Antibody variants against a bacterial nitroreductase/quinone reductase family protein

The target is a bacterial nitroreductase/quinone reductase family protein: MSAEPKYLYLITTGRRSGRPRRIEIWFTRHDGRYYLVAEHGSKAQWVQNLLADPAVRVRVGSRRFRGLARVVDRRGERSLVGVIRKLSEAKYGWGDGLVVEITPPRRAHPAR

The starting antibody Fv, numbered sequentially along its heavy (H:) and light (L:) chains, is: VH: QVQLVQSGAEVKKPGSSVKVSCKASGGTKYSYDISWVRQAPGQGLEYLGEVMVHNGATNYNKKFKGRVTITADKSTSTAYMELSSLRSEDTAVYYCARDGTTPDNPGNIFEYWGQGTMVTVSS VL: DVVMTQSPLSLPVTLGQPASISCRSSQSFDDFDSPFKLNWFQQRPGQSPRRLIYKVSNRDSGVPDRFSGSGSGTDFTLKISRVEAEDVGVYYCMQTTELPATFGQGTKLEIK

Co-folded model of the target and the binder:
């Protein structure tokens, strides 16, 4: 039996409004980082938001943190893209999209 | 179109187990959850747990504490709920439900429901 | 567990009149914990439940526009603008923001 969280909650800053934008999304973990796969690529509003401001807030299970988001270079990081797509395929049955990496703080902040 | 078809009604003795099946048709290219909910006669709805069909990952309501086992067979698109150590208060209609989740919008829970399976526990 | 409390539990309504059902959660939700998956279900006599509203305010396909959902924080409402005979049944709210998923007690709507 698994207690692994099914979804990650991401808050980006709206690039036009400046207001927080929250989404619920599929995710995988790899090498201490969190990965999202955007079905609609850079056309997705949440992707556009993090391109404009890479500072994001994340909740996954009981963990909350501020992190930095980036789009993984499809050509220059083929190995990483391949690993993440396979992980997403194994977890959710799909992984064919734009890979986004979220890097948490080096150590989780214990309070607030 | 999505349909969920459950196995037929069952009459069981206290202390035994029951296993209810739920076959989903009208597929999707994405992983989906099958959740289980029950309704005792004249009572409200109570969540039992769920399984992610693609990978077998489960979540259970702690109230049932090891009496519920939920499994899935991806090849037949069928989920199973087994309730052990049956008591008379387990008499209920048992429903399965499926979500319509997509990668960027997974919050589409309990969109499709099965017809229900009456389980009667009596001596 | 998050307790969902419905009010009223019994709702006799004259045909053509509005009806309103309240659902209150035992926990306050913040930006991450807002119930994306606060749902409303209708169970007609002798039938399986049917989802009417998902993510607070989104009407399912095929649900008449006389049904609407609203709310935030701990307080949520299902409204029926003009009750019809086919609306008889029990209505449930449900949250899945926190596991386990929990339902309200149900509101029995009757034509008086």
């Amino acid at each position: 039996m698994s207690a692994e969280p099914k979804y990650l909650y991401l808050i980006t800053t709206g690039r036009r409004s400046g207001r927080p934008r929250r989404i619920e999304i599929w995710f995988t973990r790899h090498d201490g980082r969190y990965y999202l796969v955007a079905e609609h690529g850079s056309k997705a509003q949440w992707v556009q938001n993090l391109l404009a401001d890479p500072a994001v807030r994340v909740r996954v299970g009981s963990r909350r943190f501020r992190g930095l988001a980036r789009v993984v270079d499809r050509r220059g990081e083929r190995s990483l893209v391949g690993v993440i797509r396979k992980l997403s395929e194994a977890k959710y049955g799909w992984g064919d999209g734009l890979v986004v990496e979220i890097t948490p703080p080096r150590r989780a902040h214990p309070a607030r | 179109q999505v349909q969920l078809v459950q196995s037929g009604a069952e009459v069981k003795k206290p202390g035994s187990s029951v296993k209810v099946s739920c076959k989903a048709s009208g597929g999707t290219k994405y992983s989906y959850d099958i959740s289980w909910v029950r309704q005792a006669p004249g009572q409200g709805l109570e969540y039992l747990g769920e399984v992610m069909v693609h990978n077998g990952a489960t979540n259970y309501n702690k109230k049932f504490k090891g009496r519920v086992t939920i499994t899935a067979d991806k090849s037949t698109s069928t989920a199973y709920m087994e309730l052990s150590s049956l008591r008379s208060e387990d008499t209920a209609v048992y429903y399965c439900a499926r979500d319509g989740t997509t990668p960027d919008n997974p919050g589409n829970i309990f969109e499709y429901w099965g017809q229900g399976t009456m389980v009667t526990v009596s001596s | 567990d998050v307790v969902m409390t419905q009010s009223p539990l019994s709702l006799p309504v004259t045909l053509g009149q509005p009806a309103s059902i309240s659902c209150r959660s035992s926990q306050s939700f913040d930006d991450f914990d807002s119930p994306f998956k606060l749902n409303w279900f209708q169970q007609r006599p002798g039938q399986s439940p049917r989802r009417l509203i998902y993510k607070v305010s989104n009407r399912d396909s095929g649900v008449p526009d006389r049904f609407s959902g609203s709310g935030s924080g701990t307080d949520f409402t299902l409204k029926i603008s003009r009750v019809e005979a086919e609306d008889v049944g029990v209505y449930y709210c449900m949250q899945t923001t926190e596991l386990p998923a929990t339902f309200g007690q149900g509101t029995k709507l009757e034509i008086k």

All structures and binding effects described here are predictions from computer models, and none has been measured.

The first variant is H:Y30F/H:H54Q/H:T58I. In the starting design, H:Tyr30 lies against target Trp26 and Trp94 and hydrogen bonds to Glu39. H:His54 rests on target Tyr92 and Gly93 and bonds to the Glu89 backbone, while H:Thr58 has no lasting contact. Computed binding stays about level, and the start remains the running best. H:Phe30 touches the same three residues without the hydrogen bond, H:Gln54 reproduces the histidine's contacts, and H:Ile58 finds no partner. The replacements probably preserve most of what matters.

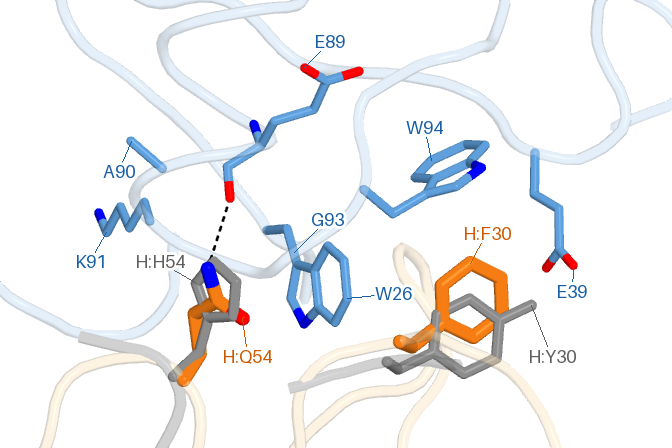
H:Y30F and H:H54Q near target Trp26, Glu39, Glu89 and Trp94, with old side chains gray, new ones orange and target residues blue. Dashes in these pictures mark polar contacts in a single prediction; the text goes by what most predictions agree on, which may be fewer bonds.

H:P106F replaces a CDR-H3 proline that nestles against target Tyr7, Glu24, Ile25 and Trp26. There is little change in computed binding, so the proline stays. The phenylalanine leaves those partners for target Ile23, and H:His54 gains a bond to the target's Gly93 backbone. The new contacts may roughly offset the lost ones.

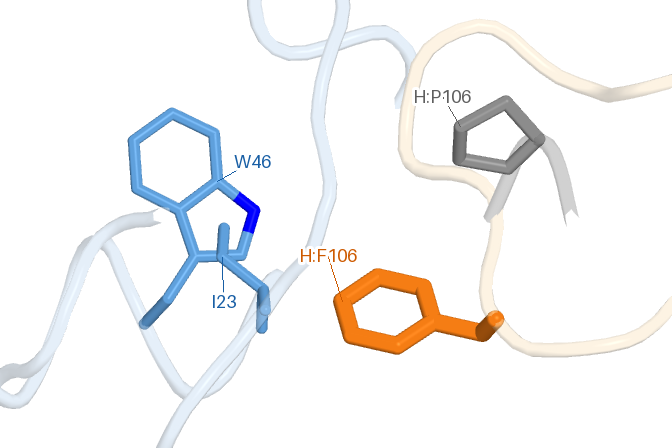
H:P106F with target Ile23 and Trp46, the old binder overlaid on the new pose.

H:D104K reverses the charge of a CDR-H3 residue that only grazes the target, near Ile25, Glu39 and Trp46 among others. Computed binding holds about steady, and the replacement is set aside. The lysine makes no stable contact, which suggests that acidic target residues nearby are not enough to give it a salt bridge.

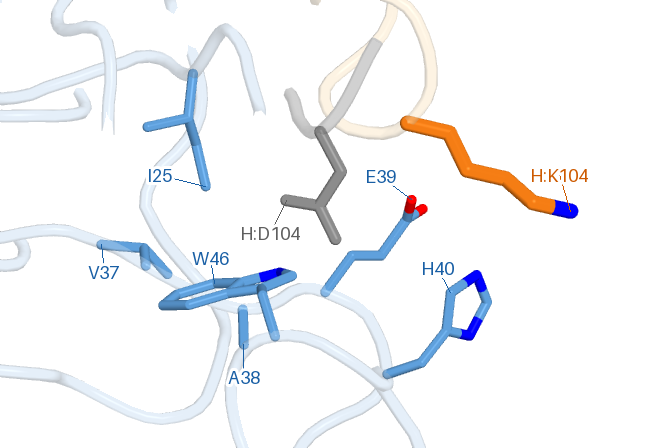
H:D104K beside target Ile25, Glu39, His40 and Trp46.

H:Y30R changes the CDR-H1 tyrosine that touches target Trp26 and Trp94 and hydrogen bonds to Glu39. Computed binding goes up, and this variant becomes the running best. Arginine keeps both tryptophan contacts and forms a salt bridge with Glu39. Its long chain and flat, charged tip probably suit a site that places aromatic rings beside an acid. Nearby, H:His54 gains a bond to the target backbone at Gly93, while H:Asn55 loses one at Lys91.

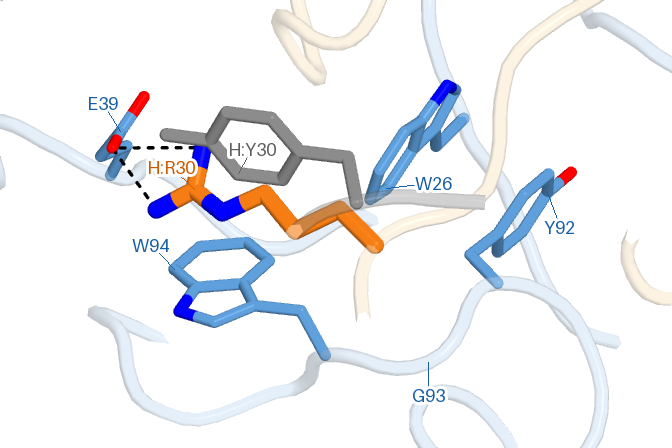
H:Y30R among target Trp26, Glu39, Tyr92 and Trp94.

With H:Arg30 carried forward, the next variant is H:T102Q/H:P103N/L:T97S. H:Pro103 in CDR-H3 fits against target Trp26, Glu39 and Trp94, and its backbone hydrogen bonds to that of Trp26. H:Thr102 only brushes Trp26 and Glu39, and L:Thr97 has no steady partner. Computed binding goes down, and none of the three is kept. H:Asn103 retains the backbone bond and adds a bond to the target's Val37 backbone, but no longer presses on Glu39. The other two remain peripheral. Losing the proline's fit or rigidity is a plausible cause, though this variant does not isolate it.

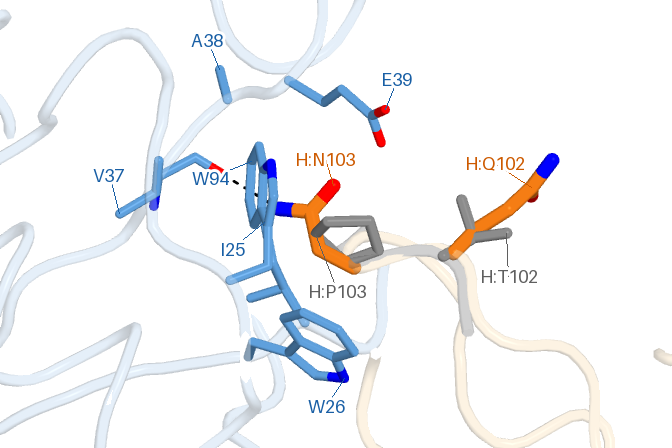
H:P103N and H:T102Q near target Trp26, Val37, Glu39 and Trp94.

H:M52Y/H:P103S/L:S34K alters that same proline along with H:Met52, which touches target Lys6 and Tyr92, and L:Ser34, which contacts target Arg22 and bonds to its backbone. The combination sends computed binding down and is dropped. H:Ser103 keeps the Trp26 bond and adds others to target Val37 and Glu39. H:Tyr52 bonds to the Tyr92 backbone but leaves Lys6, and L:Lys34 scarcely reaches the target. H:Ser31 also loses its hold on Tyr92, and H:Glu50 its salt bridge to Lys6. The new hydrogen bonds apparently fail to repay these scattered losses.

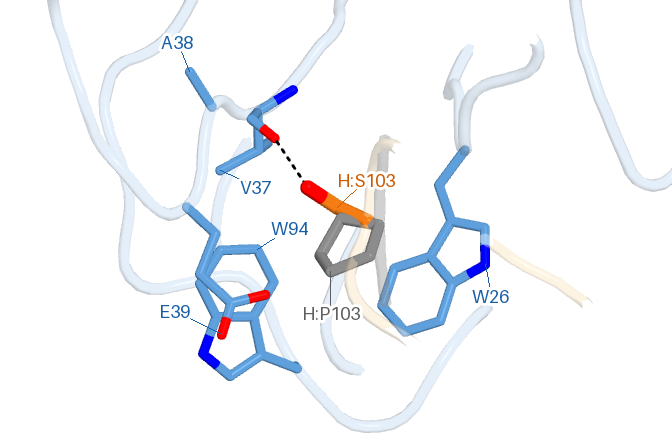
H:P103S with target Trp26, Val37, Glu39 and Trp94.

In H:P103I/L:S34L, branched hydrophobic residues replace the proline beside target Trp26 and the serine beside target Arg22. Computed binding goes down sharply, leaving the running best unchanged. H:Ile103 touches the proline's partners but lacks the backbone bond to Trp26, and its neighbor H:Asp104 loses the contacts it has in the running best with target Ile25 and Trp46. L:Leu34 moves to target Tyr9 and Arg59. Isoleucine may unseat this stretch of CDR-H3, although the light-chain replacement could contribute.

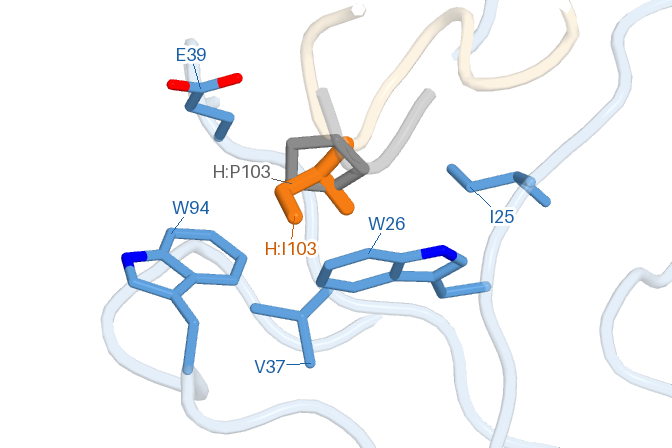
H:P103I with target Ile25, Trp26, Glu39 and Trp94.

H:S31G/H:T101P/H:P103S combines a replacement of H:Pro103 with two others. H:Ser31 leans on target Tyr92 and pairs with its backbone, while H:Thr101 lightly touches target Trp26. Here computed binding goes down, and the variant is discarded. H:Gly31 keeps only the backbone bond, and H:Pro101 settles against Trp26. H:Ser103 bonds to the target's Trp26 and Val37 backbones but gives up the contact with Glu39. The causes cannot be separated, but once again an extra hydrogen bond does not appear to make up for what is removed.

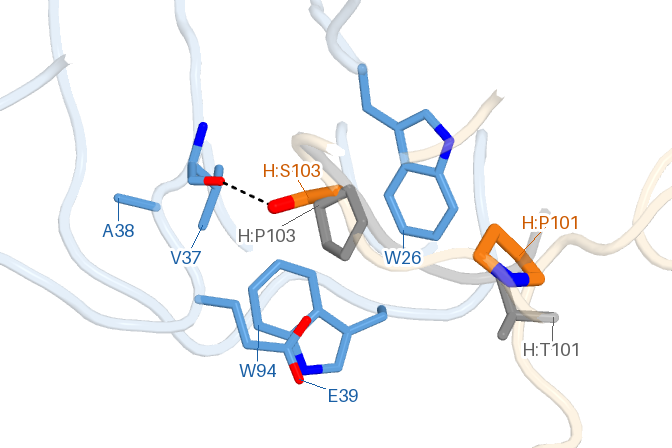
H:P103S and H:T101P near target Trp26, Val37, Glu39 and Trp94.

H:A57L/H:G107N enlarges two small residues: H:Ala57 has no regular target contact, and H:Gly107 just reaches target Glu24. Computed binding hardly moves, so neither is retained. H:Leu57 now lies against target Glu4 and Lys6, while H:Asn107 has no partner. H:Asn55 and H:Asn105 gain bonds to the target backbone, but H:Pro106 leaves target Trp26 and H:Asp104 approaches the like charge of target Glu39. Gains and costs seem to cancel.

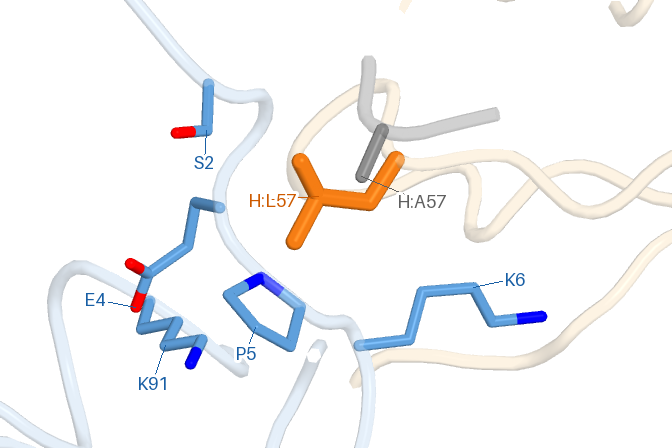
H:A57L beside target Glu4, Pro5, Lys6 and Lys91.

H:R30G removes the side chain that spans target Trp26 and Trp94 and pairs with Glu39. Computed binding goes far down, and the arginine stays. Glycine makes only glancing contacts. CDR-H3 is affected as well: H:Pro103 loses its backbone bond to Trp26, and H:Asp104 lets go of target Ile25 and Trp46. A large residue at heavy position 30 probably both covers the tryptophans and helps seat the adjacent loop.

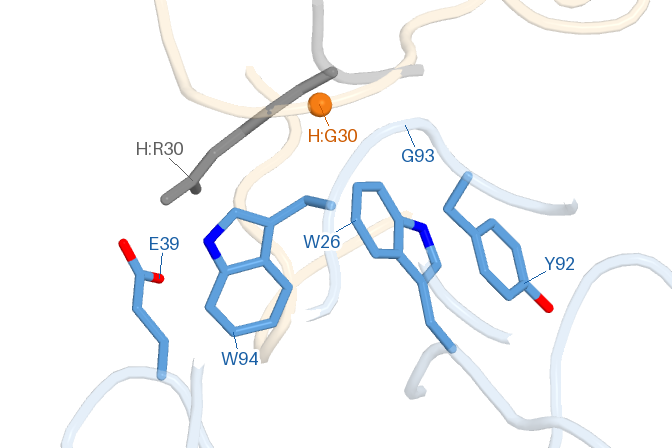
H:R30G among target Trp26, Glu39, Tyr92 and Trp94.

H:P103F changes only the proline that sits against target Trp26, Glu39 and Trp94. This takes computed binding down steeply, and the proline is kept. The modelled complex has no reliable arrangement, so new contacts cannot be assigned. The phenyl ring may simply be too large for the site.

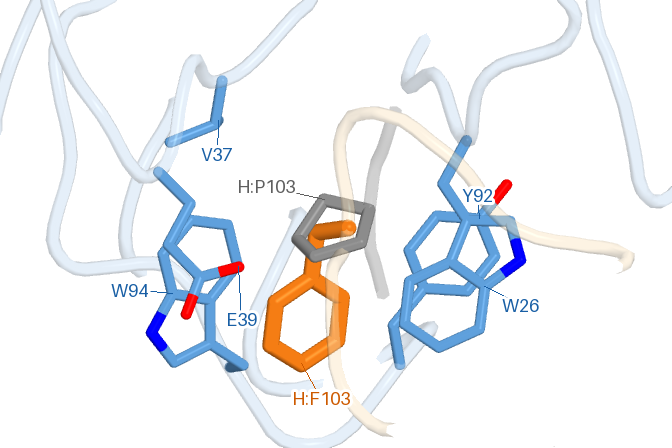
H:P103F with target Trp26, Val37, Glu39 and Trp94.

H:H54G removes a CDR-H2 histidine that, in the running best, lies along target Lys91, Tyr92 and Gly93 and bonds to the backbone at Glu89, Ala90 and Gly93. Computed binding goes down by a wide margin, and the variant is rejected. Glycine only skims Tyr92 and Gly93, H:Ser31 loses its backbone pairing with Tyr92, and H:Arg30 comes off target Trp26. Since glutamine is tolerated in the first variant, this position seems to need a polar side chain long enough to reach the target backbone.

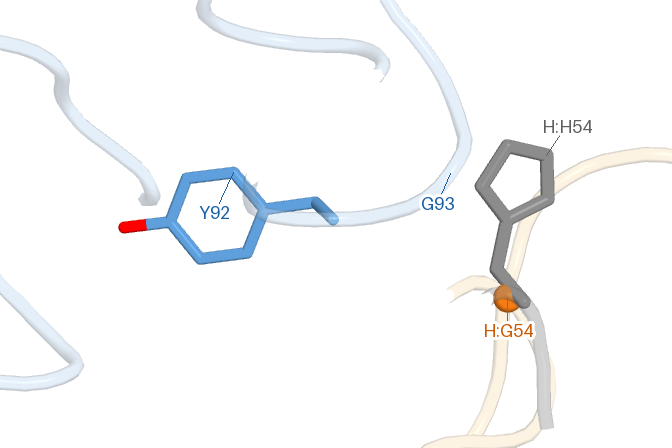
H:H54G with target Tyr92 and Gly93, the old binder overlaid on the new pose.

H:D104S shortens an aspartate that now rests against target Ile25 and Trp46 and hydrogen bonds to the latter. With serine, computed binding goes down, so aspartate remains. H:Ser104 touches Ile25 but misses Trp46, whose ring NH is a natural partner for a carboxylate. The earlier lysine may have cost little because, in the starting design, the aspartate has not yet formed this bond. What a residue contributes can depend on the rest of the binder.

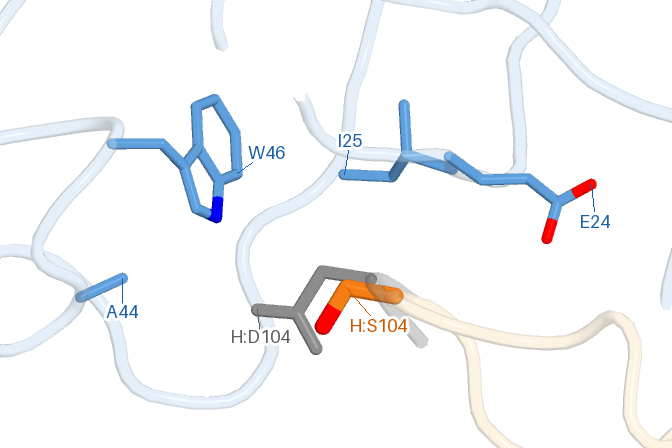
H:D104S near target Glu24, Ile25, Ala44 and Trp46.

H:K29H/H:D33E changes two CDR-H1 residues. H:Lys29 is in faint contact with target Tyr92 and Gly93, while H:Asp33 forms a salt bridge with target Lys6 and a hydrogen bond with Tyr7. Computed binding goes down a long way, and both are dropped. Yet H:Glu33 keeps the aspartate's contacts, and H:His29 loses only marginal ones. H:Asp104 moves near target Glu39, but that also happens with H:A57L/H:G107N at no net cost. The contacts do not explain so large a fall.

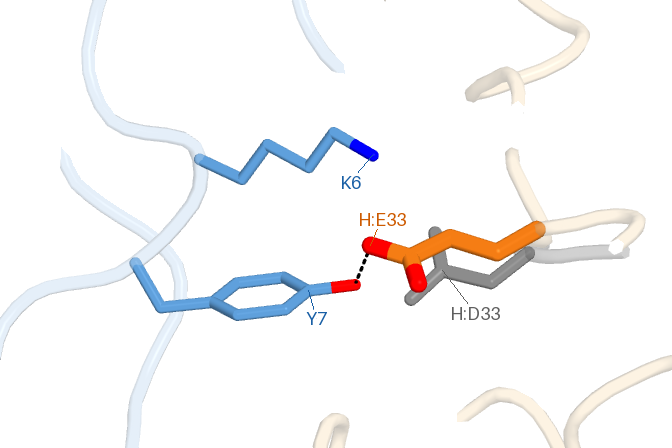
H:D33E beside target Lys6 and Tyr7.

H:E50W/H:T101V/H:P106N replaces a glutamate paired with target Lys6, a threonine at the edge of target Trp26, and the proline covering target Tyr7 and Glu24 through Trp26. Together they bring computed binding down, and the running best stands. Neither H:Trp50 nor H:Asn106 holds a target contact, and H:Val101 stays marginal. The lost salt bridge, the lost proline packing or both are likely responsible. Unlike phenylalanine at heavy position 106, asparagine finds no substitute partner.

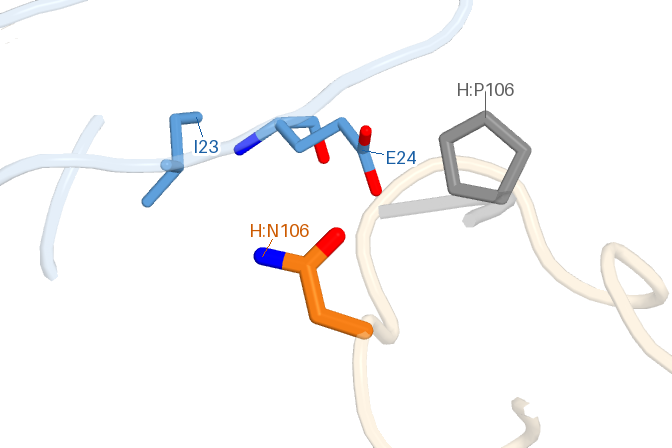
H:P106N with target Ile23 and Glu24, the old binder overlaid on the new pose.

In H:N55F/L:S34K, the outgoing asparagine only brushes target Lys91, and the serine touches target Arg22 and bonds to its backbone. Computed binding goes up, and both replacements join H:Arg30 in the running best. H:Phe55 lies against Lys91, plausibly using the hydrocarbon part of that side chain. L:Lys34 shifts to target Arg59, L:Asp33 also closes against Arg59, and L:Pro35 meets target Tyr9. Closer packing in either chain could explain the gain. L:S34K also appears in an earlier variant that fares worse, so it cannot be assumed to help by itself.

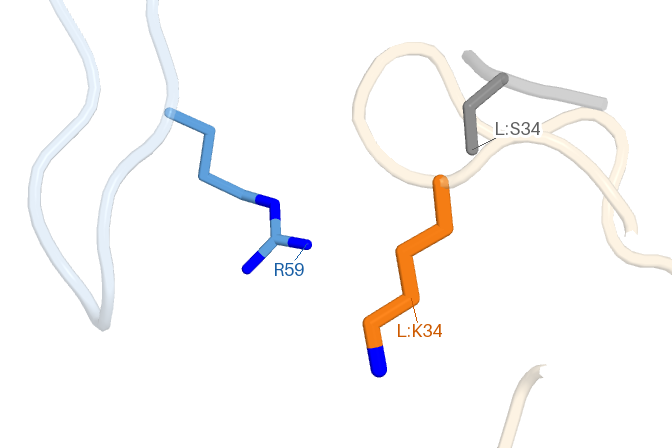
L:S34K with target Arg59, the old binder overlaid on the new pose.

On that background comes H:D33V/H:M52F/H:I109K. H:Asp33 makes a salt bridge with target Lys6, H:Met52 lies against the same lysine, and H:Ile109 has no persistent target contact. Computed binding goes up, and all three enter the running best. H:Phe52 keeps the Lys6 contact, and H:Phe55 now reaches target Lys6 and Tyr92 too. Neither H:Val33 nor H:Lys109 steadily touches the target. Aromatic packing around Lys6 may outweigh the loss of the salt bridge and of hydrogen bonds from H:His54 and H:Gly107, but no single replacement can be credited.

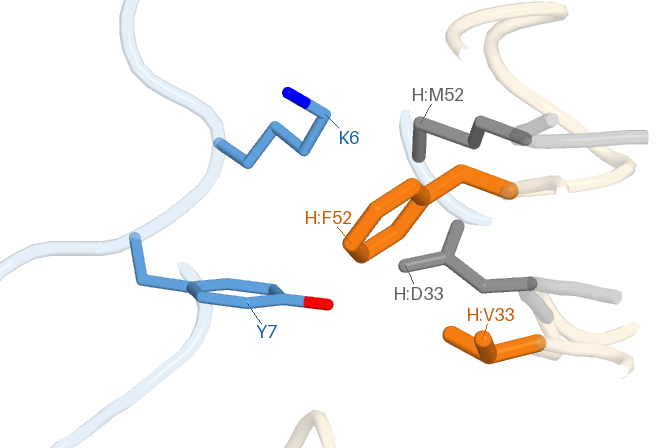
H:M52F and H:D33V beside target Lys6 and Tyr7.

The best design overall carries H:Y30R/H:D33V/H:M52F/H:N55F/H:I109K/L:S34K. Its computed binding is far above that of the start, and its interface is predicted with confidence.

Its sequence is: VH: QVQLVQSGAEVKKPGSSVKVSCKASGGTKRSYVISWVRQAPGQGLEYLGEVFVHFGATNYNKKFKGRVTITADKSTSTAYMELSSLRSEDTAVYYCARDGTTPDNPGNKFEYWGQGTMVTVSS VL: DVVMTQSPLSLPVTLGQPASISCRSSQSFDDFDKPFKLNWFQQRPGQSPRRLIYKVSNRDSGVPDRFSGSGSGTDFTLKISRVEAEDVGVYYCMQTTELPATFGQGTKLEIK

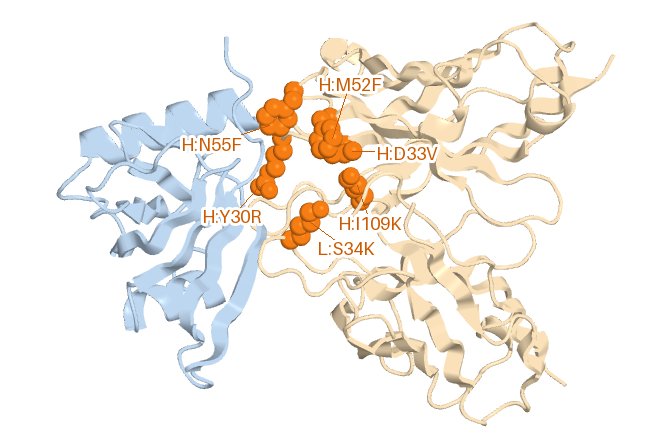
The whole final complex, with the target pale blue, the binder pale orange and side chains that differ from the start as orange spheres.

Against this target, the predictions favor a binder anchored on the patch formed by Trp26, Glu39 and Trp94. H:Arg30 supplies both bulk for the rings and a charge for the acid, and it is the only gain shown by a single replacement. Beside it, compact H:Pro103 pairs with the Trp26 backbone, and H:Asp104 offers a hydrogen bond acceptor to target Trp46. Heavy position 106 appears to prefer a nonpolar ring, either proline or phenylalanine.

Around target Lys6, Lys91 and Tyr92, the models favor a polar side chain with reach, such as H:His54, together with the aromatic H:Phe52 and H:Phe55, though the evidence for those rings comes from combined replacements. In that setting the salt bridge from H:Asp33 is dispensable. The light chain places L:Phe32 against target Ile11 and Arg57 and supplies complementary charges, L:Asp33 for target Arg59 and Arg64 and L:Lys37 for target Glu24, although no variant tests these three.

The predictions argue against glycine at heavy positions 30 and 54, against serine at 104, and against every replacement tried for H:Pro103, especially the bulky ones. They also advise against trading a close fit for extra hydrogen bonds, or assuming that a mild-looking pair such as H:K29H/H:D33E is harmless.